Side-chain swaps in a nanobody against phospholipase A2

The target was a phospholipase A2 from a jawed vertebrate, a type of enzyme that cleaves fatty acids from phospholipids.

Target sequence: YQKSHERVFLFVCLFLMGAVEASDNPRAVWQFRKMILCTLPNSDPVKDFNDYGCYCGIGGSGTPVDEVDRCCETHDRCYRTAKKMKECNRILDNPYTELYSYKCSGNKITCSSKNNACEKFICECDRRGAMCFATAQYNDKYKDLNTSKYCK

Starting nanobody: QVQLQESGGGLVQAGGSLRLSCAASERIFSLYPIGWFRQAPGREREFLAQISIVGGVTYYAESVKDRTTISRDNAKNTVYLEMNNLNADDTGIYFCAASARPLSSNPDRFDYWGQGTQVTVSS

Backbone model:
Amino acid sequence: YQKSHERVFLFVCLFLMGAVEASDNPRAVWQFRKMILCTLPNSDPVKDFNDYGCYCGIGGSGTPVDEVDRCCETHDRCYRTAKKMKECNRILDNPYTELYSYKCSGNKITCSSKNNACEKFICECDRRGAMCFATAQYNDKYKDLNTSKYCK
Amino acid sequence: QVQLQESGGGLVQAGGSLRLSCAASERIFSLYPIGWFRQAPGREREFLAQISIVGGVTYYAESVKDRTTISRDNAKNTVYLEMNNLNADDTGIYFCAASARPLSSNPDRFDYWGQGTQVTVSS
């Protein structure tokens, strides 16, 4: 069992004030951003993916504009499925808790077999998302896209 | 210290092939997706290809994708660019570069650059 709250979550949360939107998309934003560094260790997940295309960031509507945006849409959908799972009821309401156990080794992400059904599902959502970002082409023109104009 | 070093340039006959090597430091090779650009005299640097660290996923500029291959050799910390059916428009300085960011064709996203190797295609 690798669920751990031993880290000082609160200080990290306050440091990421730009993640106020994370209250609408709970705790997975935390752990997912950490997991992205396994496959893109020198990226800045907040700056690179927090406001991109139609689906990367708060909310999401319209047709994804490229592969990175499709990564985000798929990840959002995975989380919506998790919110409907009985095993996950209420667990996704706390934006600052690490939910699951995983290991990063040589840029490879392995979700722990000791995760329960909900944790395993959420970990796999995040793993697929991190792998998706590592292989998708990033287009600077979609950073900070005007979603009210282009995401209908 | 030298982070990226190109080799394999020189004079090539039209219709021929080239194989360029980008030797990278262990740190750069393991942490930064590596790609290739070229620059003809008086022109801006042109993206050719990039390969991801994870899964070896390749991306090519449309103009060269049908005759170009990028690959990694993990034992040698080296990325290769192979290009076939060369013509005079392929003449220029070829650079390998490494990006701290997701895969990108934008040269401004690349933080490390080699010194470049000249390729000249004769008719």
């Amino acid at each position: 069992y690798q669920k751990s709250h031993e880290r000082v979550f609160l200080f990290v949360c306050l440091f990421l004030m730009g993640a106020v939107e994370a209250s609408d998309n709970p705790r997975a934003v935390w752990q997912f951003r950490k997991m992205i560094l396994c496959t893109l260790p020198n990226s800045d997940p907040v700056k690179d993916f927090n406001d991109y295309g139609c689906y990367c960031g708060i909310g999401g509507s319209g047709t994804p504009v490229d592969e990175v945006d499709r990564c985000c849409e798929t990840h959002d959908r995975c989380y919506r499925t998790a919110k409907k799972m009985k095993e996950c009821n209420r667990i996704l309401d706390n934006p600052y808790t690490e939910l699951y156990s995983y290991k990063c080794s040589g840029n490879k992400i392995t979700c722990s077999s000791k995760n329960n059904a909900c944790e395993k599902f959420i970990c796999e959502c995040d793993r697929r998302g991190a792998m998706c970002f590592a292989t998708a082409q990033y287009n600077d023109k979609y950073k900070d896209l005007n979603t009210s104009k282009y995401c209908k | 210290q030298v982070q990226l070093q190109e080799s394999g340039g020189g004079l090539v006959q039209a219709g021929g092939s080239l194989r360029l090597s980008c030797a990278a430091s262990e740190r750069i090779f393991s942490l930064y997706p590596i790609g290739w650009f070229r620059q003809a005299p008086g022109r801006e640097r042109e993206f050719l290809a990039q390969i991801s660290i994870v899964g070896g996923v390749t991306y090519y500029a449309e103009s060269v994708k049908d005759r170009t291959t990028i690959s990694r050799d993990n034992a040698k910390n080296t990325v290769y660019l192979e290009m076939n059916n060369l013509n005079a428009d392929d003449t220029g300085i070829y650079f390998c570069a490494a990006s701290a960011r997701p895969l990108s064709s934008n040269p401004d996203r690349f933080d490390y650059w080699g010194q470049g190797t000249q390729v000249t295609v004769s008719s």

The site considered here comprised target residues T39 to D44, K47 to F49, E67, N107, M131, A134 to Y138 and D140, a mixture of helix and loop. Numbering is sequential along each chain and follows no antibody scheme.

All structures were predicted, and every verdict on binding was computed from them rather than measured. Each trial made swaps in the reference, the best design so far. The first reference was the starting nanobody, which had no reliable docked position.

1. The nanobody received Y32->N in CDR1 and R109->F in CDR3, where neither old residue had assignable contacts. For this pair, the model expected binding to fall. An aromatic ring had gone from one loop and a positive charge from the other, but the placement stayed too uncertain to explain the result.

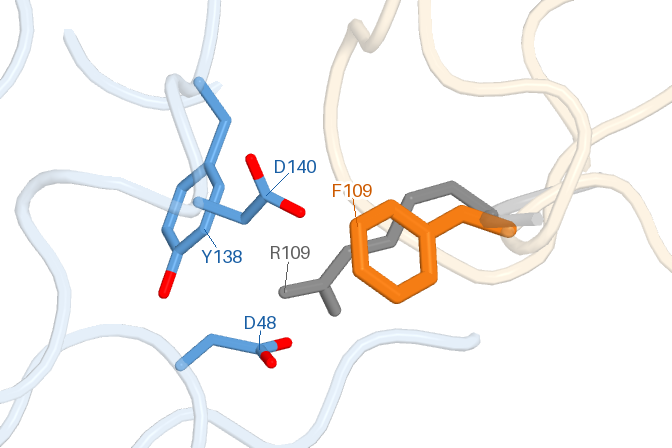
R109->F beside target D48, Y138 and D140, with the old side chain gray, the new one orange and target residues blue. In every panel, a dashed line is a polar contact in that particular model; only those that persist from model to model count as bonds in the text.

2. P102->I and R109->P moved a proline along CDR3, replacing residues with no known partners. With these in place, the target was predicted to be engaged worse than by the reference. Proline restricts the backbone, so the loop may have changed shape, but no dependable pose emerged.

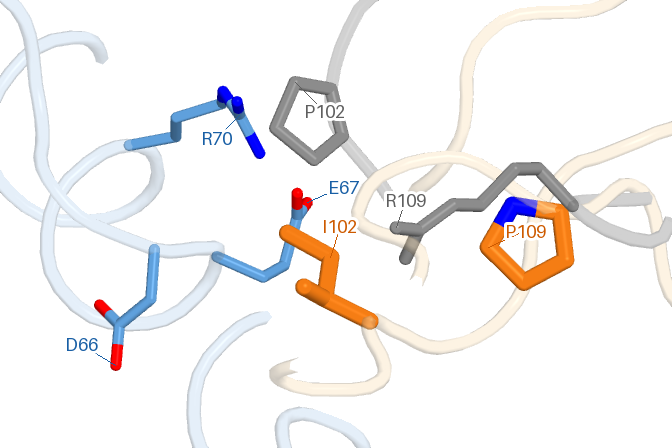
P102->I and R109->P near target D66, E67 and R70, with the old binder laid onto the new pose.

3. I53->E in CDR2 and S105->D in CDR3 put acids at positions whose contacts were unknown. The effect on this binder was to lower predicted affinity. Docking remained unresolved, so no particular charge clash could be blamed.

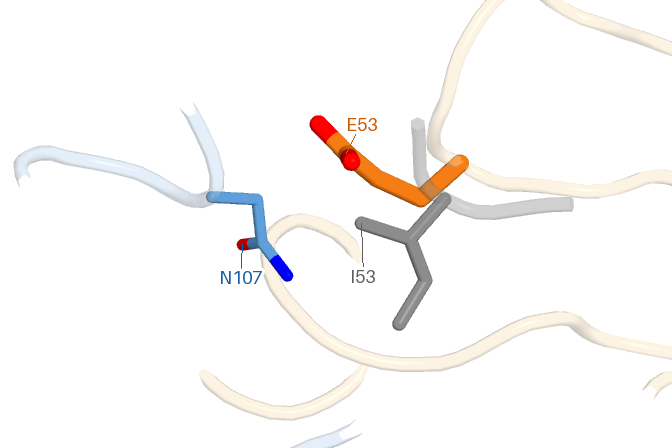
I53->E beside target N107.

4. Y32->R added a positive charge to CDR1, and V57->I enlarged a CDR2 side chain; neither old residue had an established partner. Of the reference and this variant, the better predicted binder was the reference. The variant also lacked a trustworthy pose.

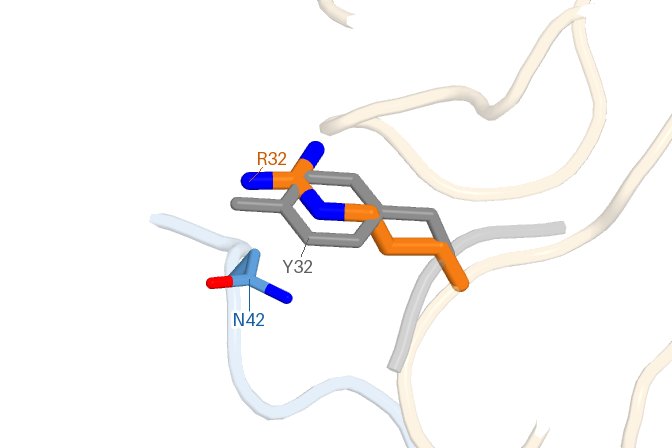
Y32->R beside target N42.

5. Y32->F removed a hydroxyl and R109->S a long, charged side chain, again with no defined contacts to start from. The model expected binding to fall, and no clear interface appeared to say why.

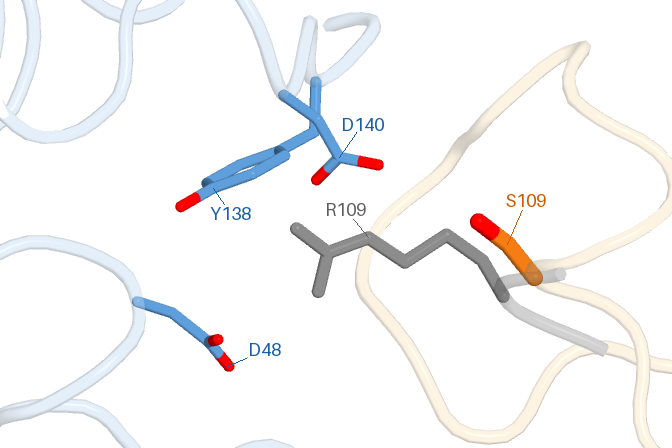
R109->S beside target D48, Y138 and D140.

6. V54->L in CDR2 and P102->V in CDR3 exchanged nonpolar residues whose partners were undetermined. With both in place, predicted engagement was worse than the reference's. The binding position was still doubtful, and the starting nanobody remained the reference.

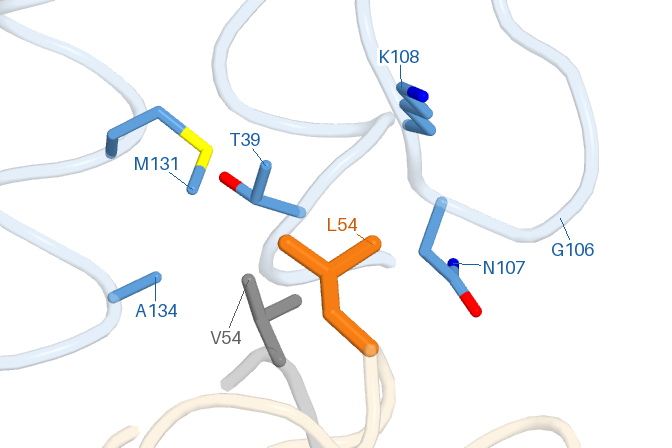
V54->L among target T39, N107, M131 and A134.

7. L31->G removed a CDR1 side chain with no assignable contacts. This raised predicted affinity greatly, and the variant became the reference. The nanobody now docked convincingly, with the G31 backbone hydrogen-bonded to target N42. Glycine's small size or flexibility may have helped the loop settle, although the bond itself required no particular side chain.

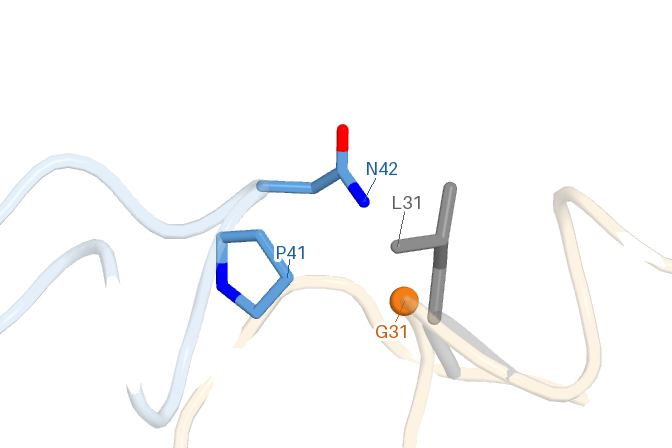
L31->G beside target P41 and N42.

8. G55->E replaced a CDR2 glycine that had no persistent contact with the target. Of the two designs, the reference was by far the better predicted binder. The variant no longer docked reliably, leaving no contacts to explain the loss.

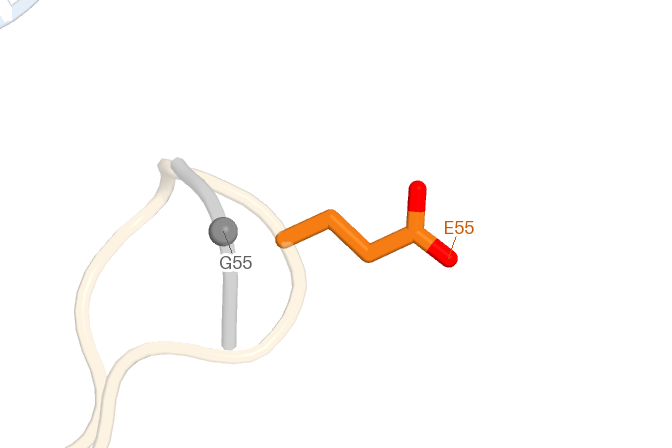
G55->E, with no target residue close enough to be drawn.

9. A100->I enlarged a CDR3 residue that rested against target N42 and shared a backbone hydrogen bond with S43. The model expected binding to fall sharply. I100 only grazed those residues. Binder S52 and P102 picked up contacts with target T135 and L40, but binder N106 lost its hydrogen bond to D140, and R109 left Y138. The branched side chain was probably too bulky for such a close backbone approach.

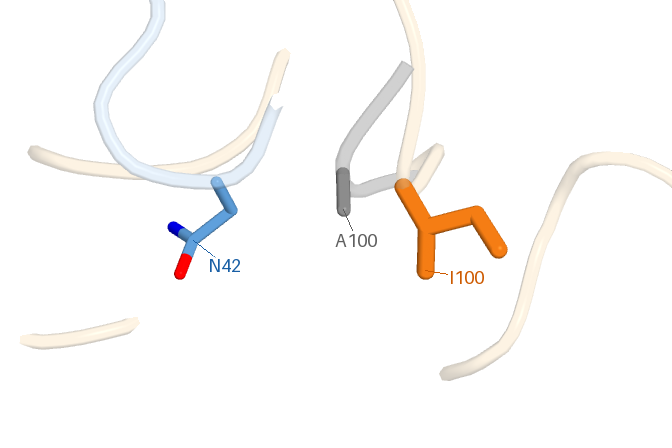
A100->I beside target N42.

10. G55->E and G56->D replaced neighboring CDR2 glycines, neither in steady contact with the target. With both in place, the target was predicted to be engaged better, and the pair was carried forward. E55 lay against target M131, D56 found no lasting partner, and binder R109 lost its packing with Y138. Since E55 alone had fared so poorly, D56 apparently changed how it was accommodated, perhaps through loop shape. D56 was never tried alone.

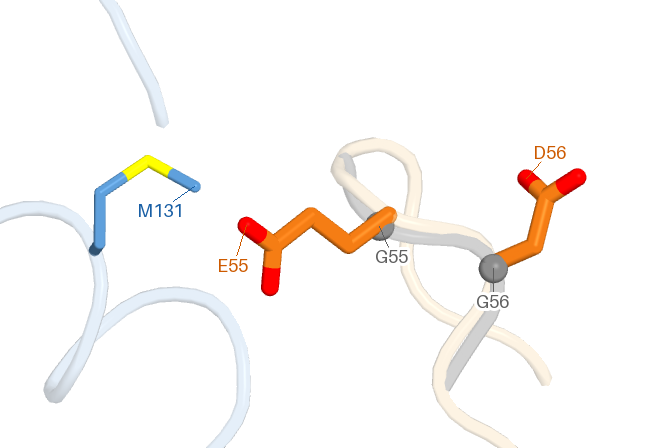
G55->E and G56->D near target M131.

11. P33->F altered a CDR1 residue that brushed target L40, and P102->T a CDR3 residue seated against F49 and Y138. Together they lowered predicted affinity. F33 packed against L40 and A134, while T102 touched A136 and hydrogen-bonded to the backbones of A134 and Y138. Despite other new contacts, binder L103 lost its backbone bond to Y138 and its packing with T135, and N106 lost D140. CDR3 seemed to have slipped into a less favorable register, though either swap could have caused this.

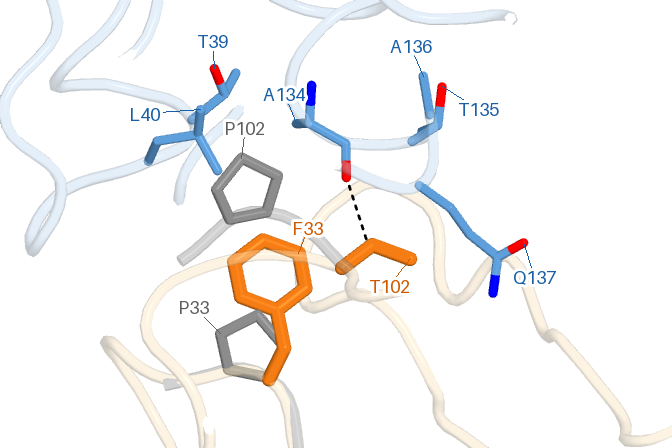
P102->T and P33->F near target L40, A134, A136 and Q137, with the old binder laid onto the new pose.

12. Y59->H and P102->V came together. In CDR2, Y59 had hydrogen-bonded to target E67 and the T135 backbone and leaned on Q137; P102 had rested on F49 and Y138. Of the two designs, the better predicted binder was the variant, which became the reference. H59 gave up E67, kept the other contacts and added A136. V102 retained the aromatic partners and reached D48. Binder Y32 gained a hydrogen bond to N42 and R101 settled against S43 and K47, while packing of A100 on N42 and R109 on D140 disappeared. Compact side chains may have seated the loops better, but neither swap was isolated, and V102 had been part of a losing pair in trial 6.

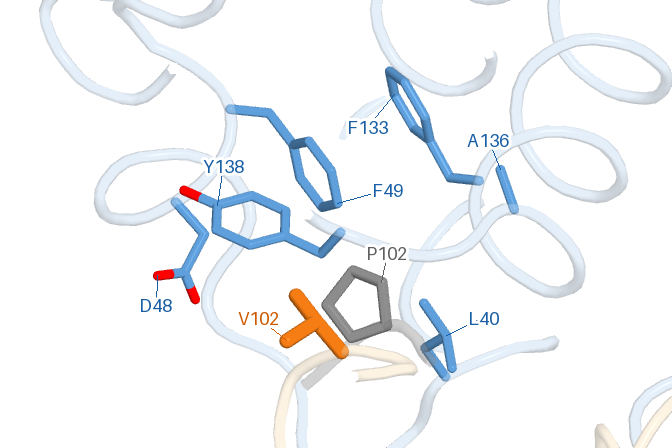
P102->V among target L40, D48, F49 and Y138.

13. V57->L and V102->L lengthened valines that packed against target T135 and against D48, F49 and Y138, respectively. The model expected binding to fall steeply, and the docked position became unreliable. Crowding at either spot was plausible, but could not be confirmed.

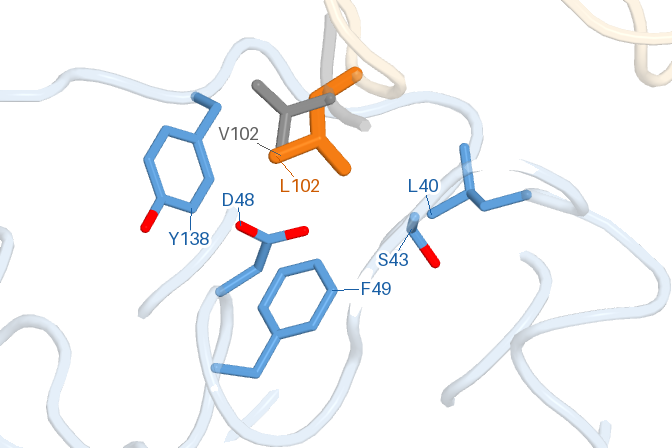
V102->L among target L40, S43, D48, F49 and Y138.

14. I53->P changed a CDR2 residue in only faint contact with target T39, P41 and N107. With it in place, predicted engagement was far worse than the reference's. P53 just skimmed N107. Binder V54 gained A134, but G31 lost its bond to N42, S52 left T135 and H59 left A136. Proline probably distorted the loop, disturbing contacts well beyond its own.

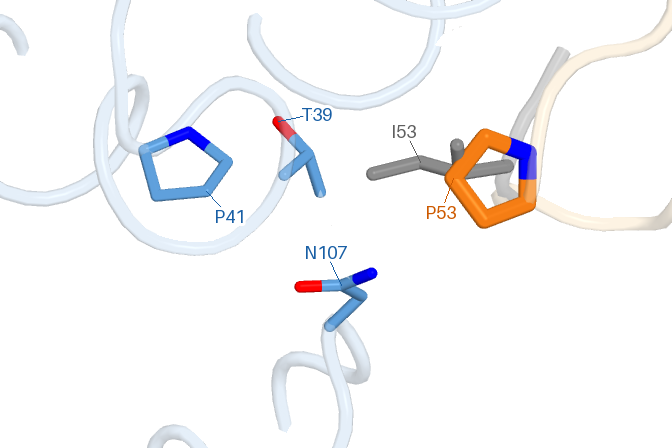
I53->P near target T39, P41 and N107.

15. G31->L restored leucine where the backbone bonded to target N42. Alongside it, R101->S shortened a CDR3 residue that packed on S43 and the like-charged K47 and formed a salt bridge with D48. The pair lowered predicted affinity. L31 kept the N42 bond and added P41, showing that leucine could fit, while S101 retained only S43. Binder V54 gained A134, but Y32 lost its hydrogen bond to N42 and V102 left D48. Losing the salt bridge was a plausible cause, though the swaps were not separated.

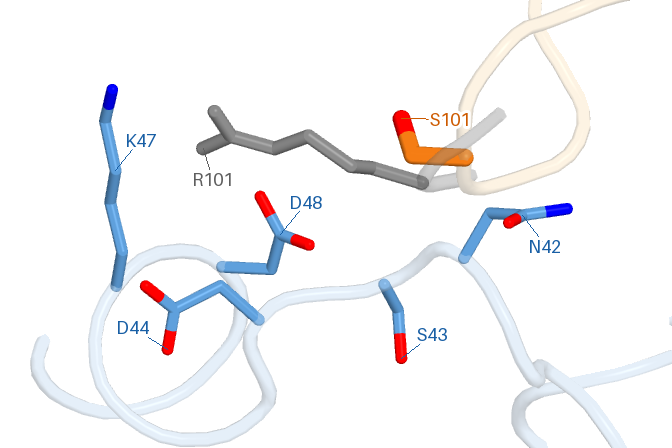
R101->S near target S43, K47 and D48.

The best design came from trial 12 and carried L31->G, G55->E, G56->D, Y59->H and P102->V. It had a confidently modelled interface and was predicted to bind far better than the start.

Final nanobody: QVQLQESGGGLVQAGGSLRLSCAASERIFSGYPIGWFRQAPGREREFLAQISIVEDVTHYAESVKDRTTISRDNAKNTVYLEMNNLNADDTGIYFCAASARVLSSNPDRFDYWGQGTQVTVSS

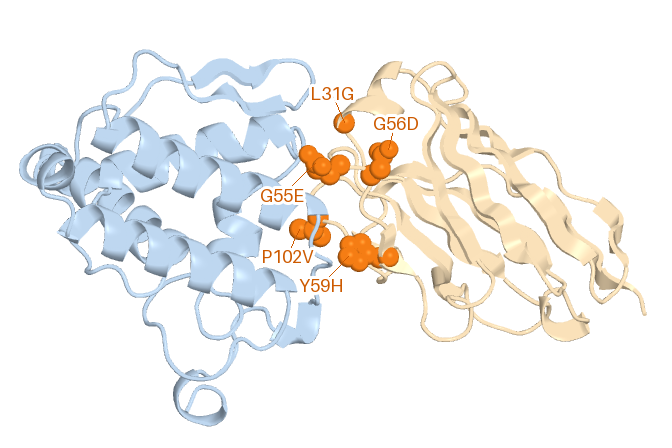
The final complex, with the target pale blue, the binder pale orange and side chains that differ from the start as orange spheres.

For this target, the predictions favored a CDR1 with glycine at 31 and tyrosine at 32, both hydrogen-bonding to target N42. In CDR2, they favored compact S52, V54 and V57 against target T39, M131 and T135, E55 accompanied by D56, and H59 bonding to the T135 backbone. In CDR3, the preferred design placed nonpolar V102 against target F49 and Y138, with L103 bonding to the Y138 backbone. Polar groups met the target's acids: R101 paired with D48, N106 with D140, and R109 with both. Many of these binder positions were never varied alone, so their exact requirements remained open.

The predictions argued most directly against a bulky branched residue at binder position 100, proline at 53, and E55 without D56. They also disfavored three pairings: leucines at 57 and 102, F33 with T102, and L31 with S101.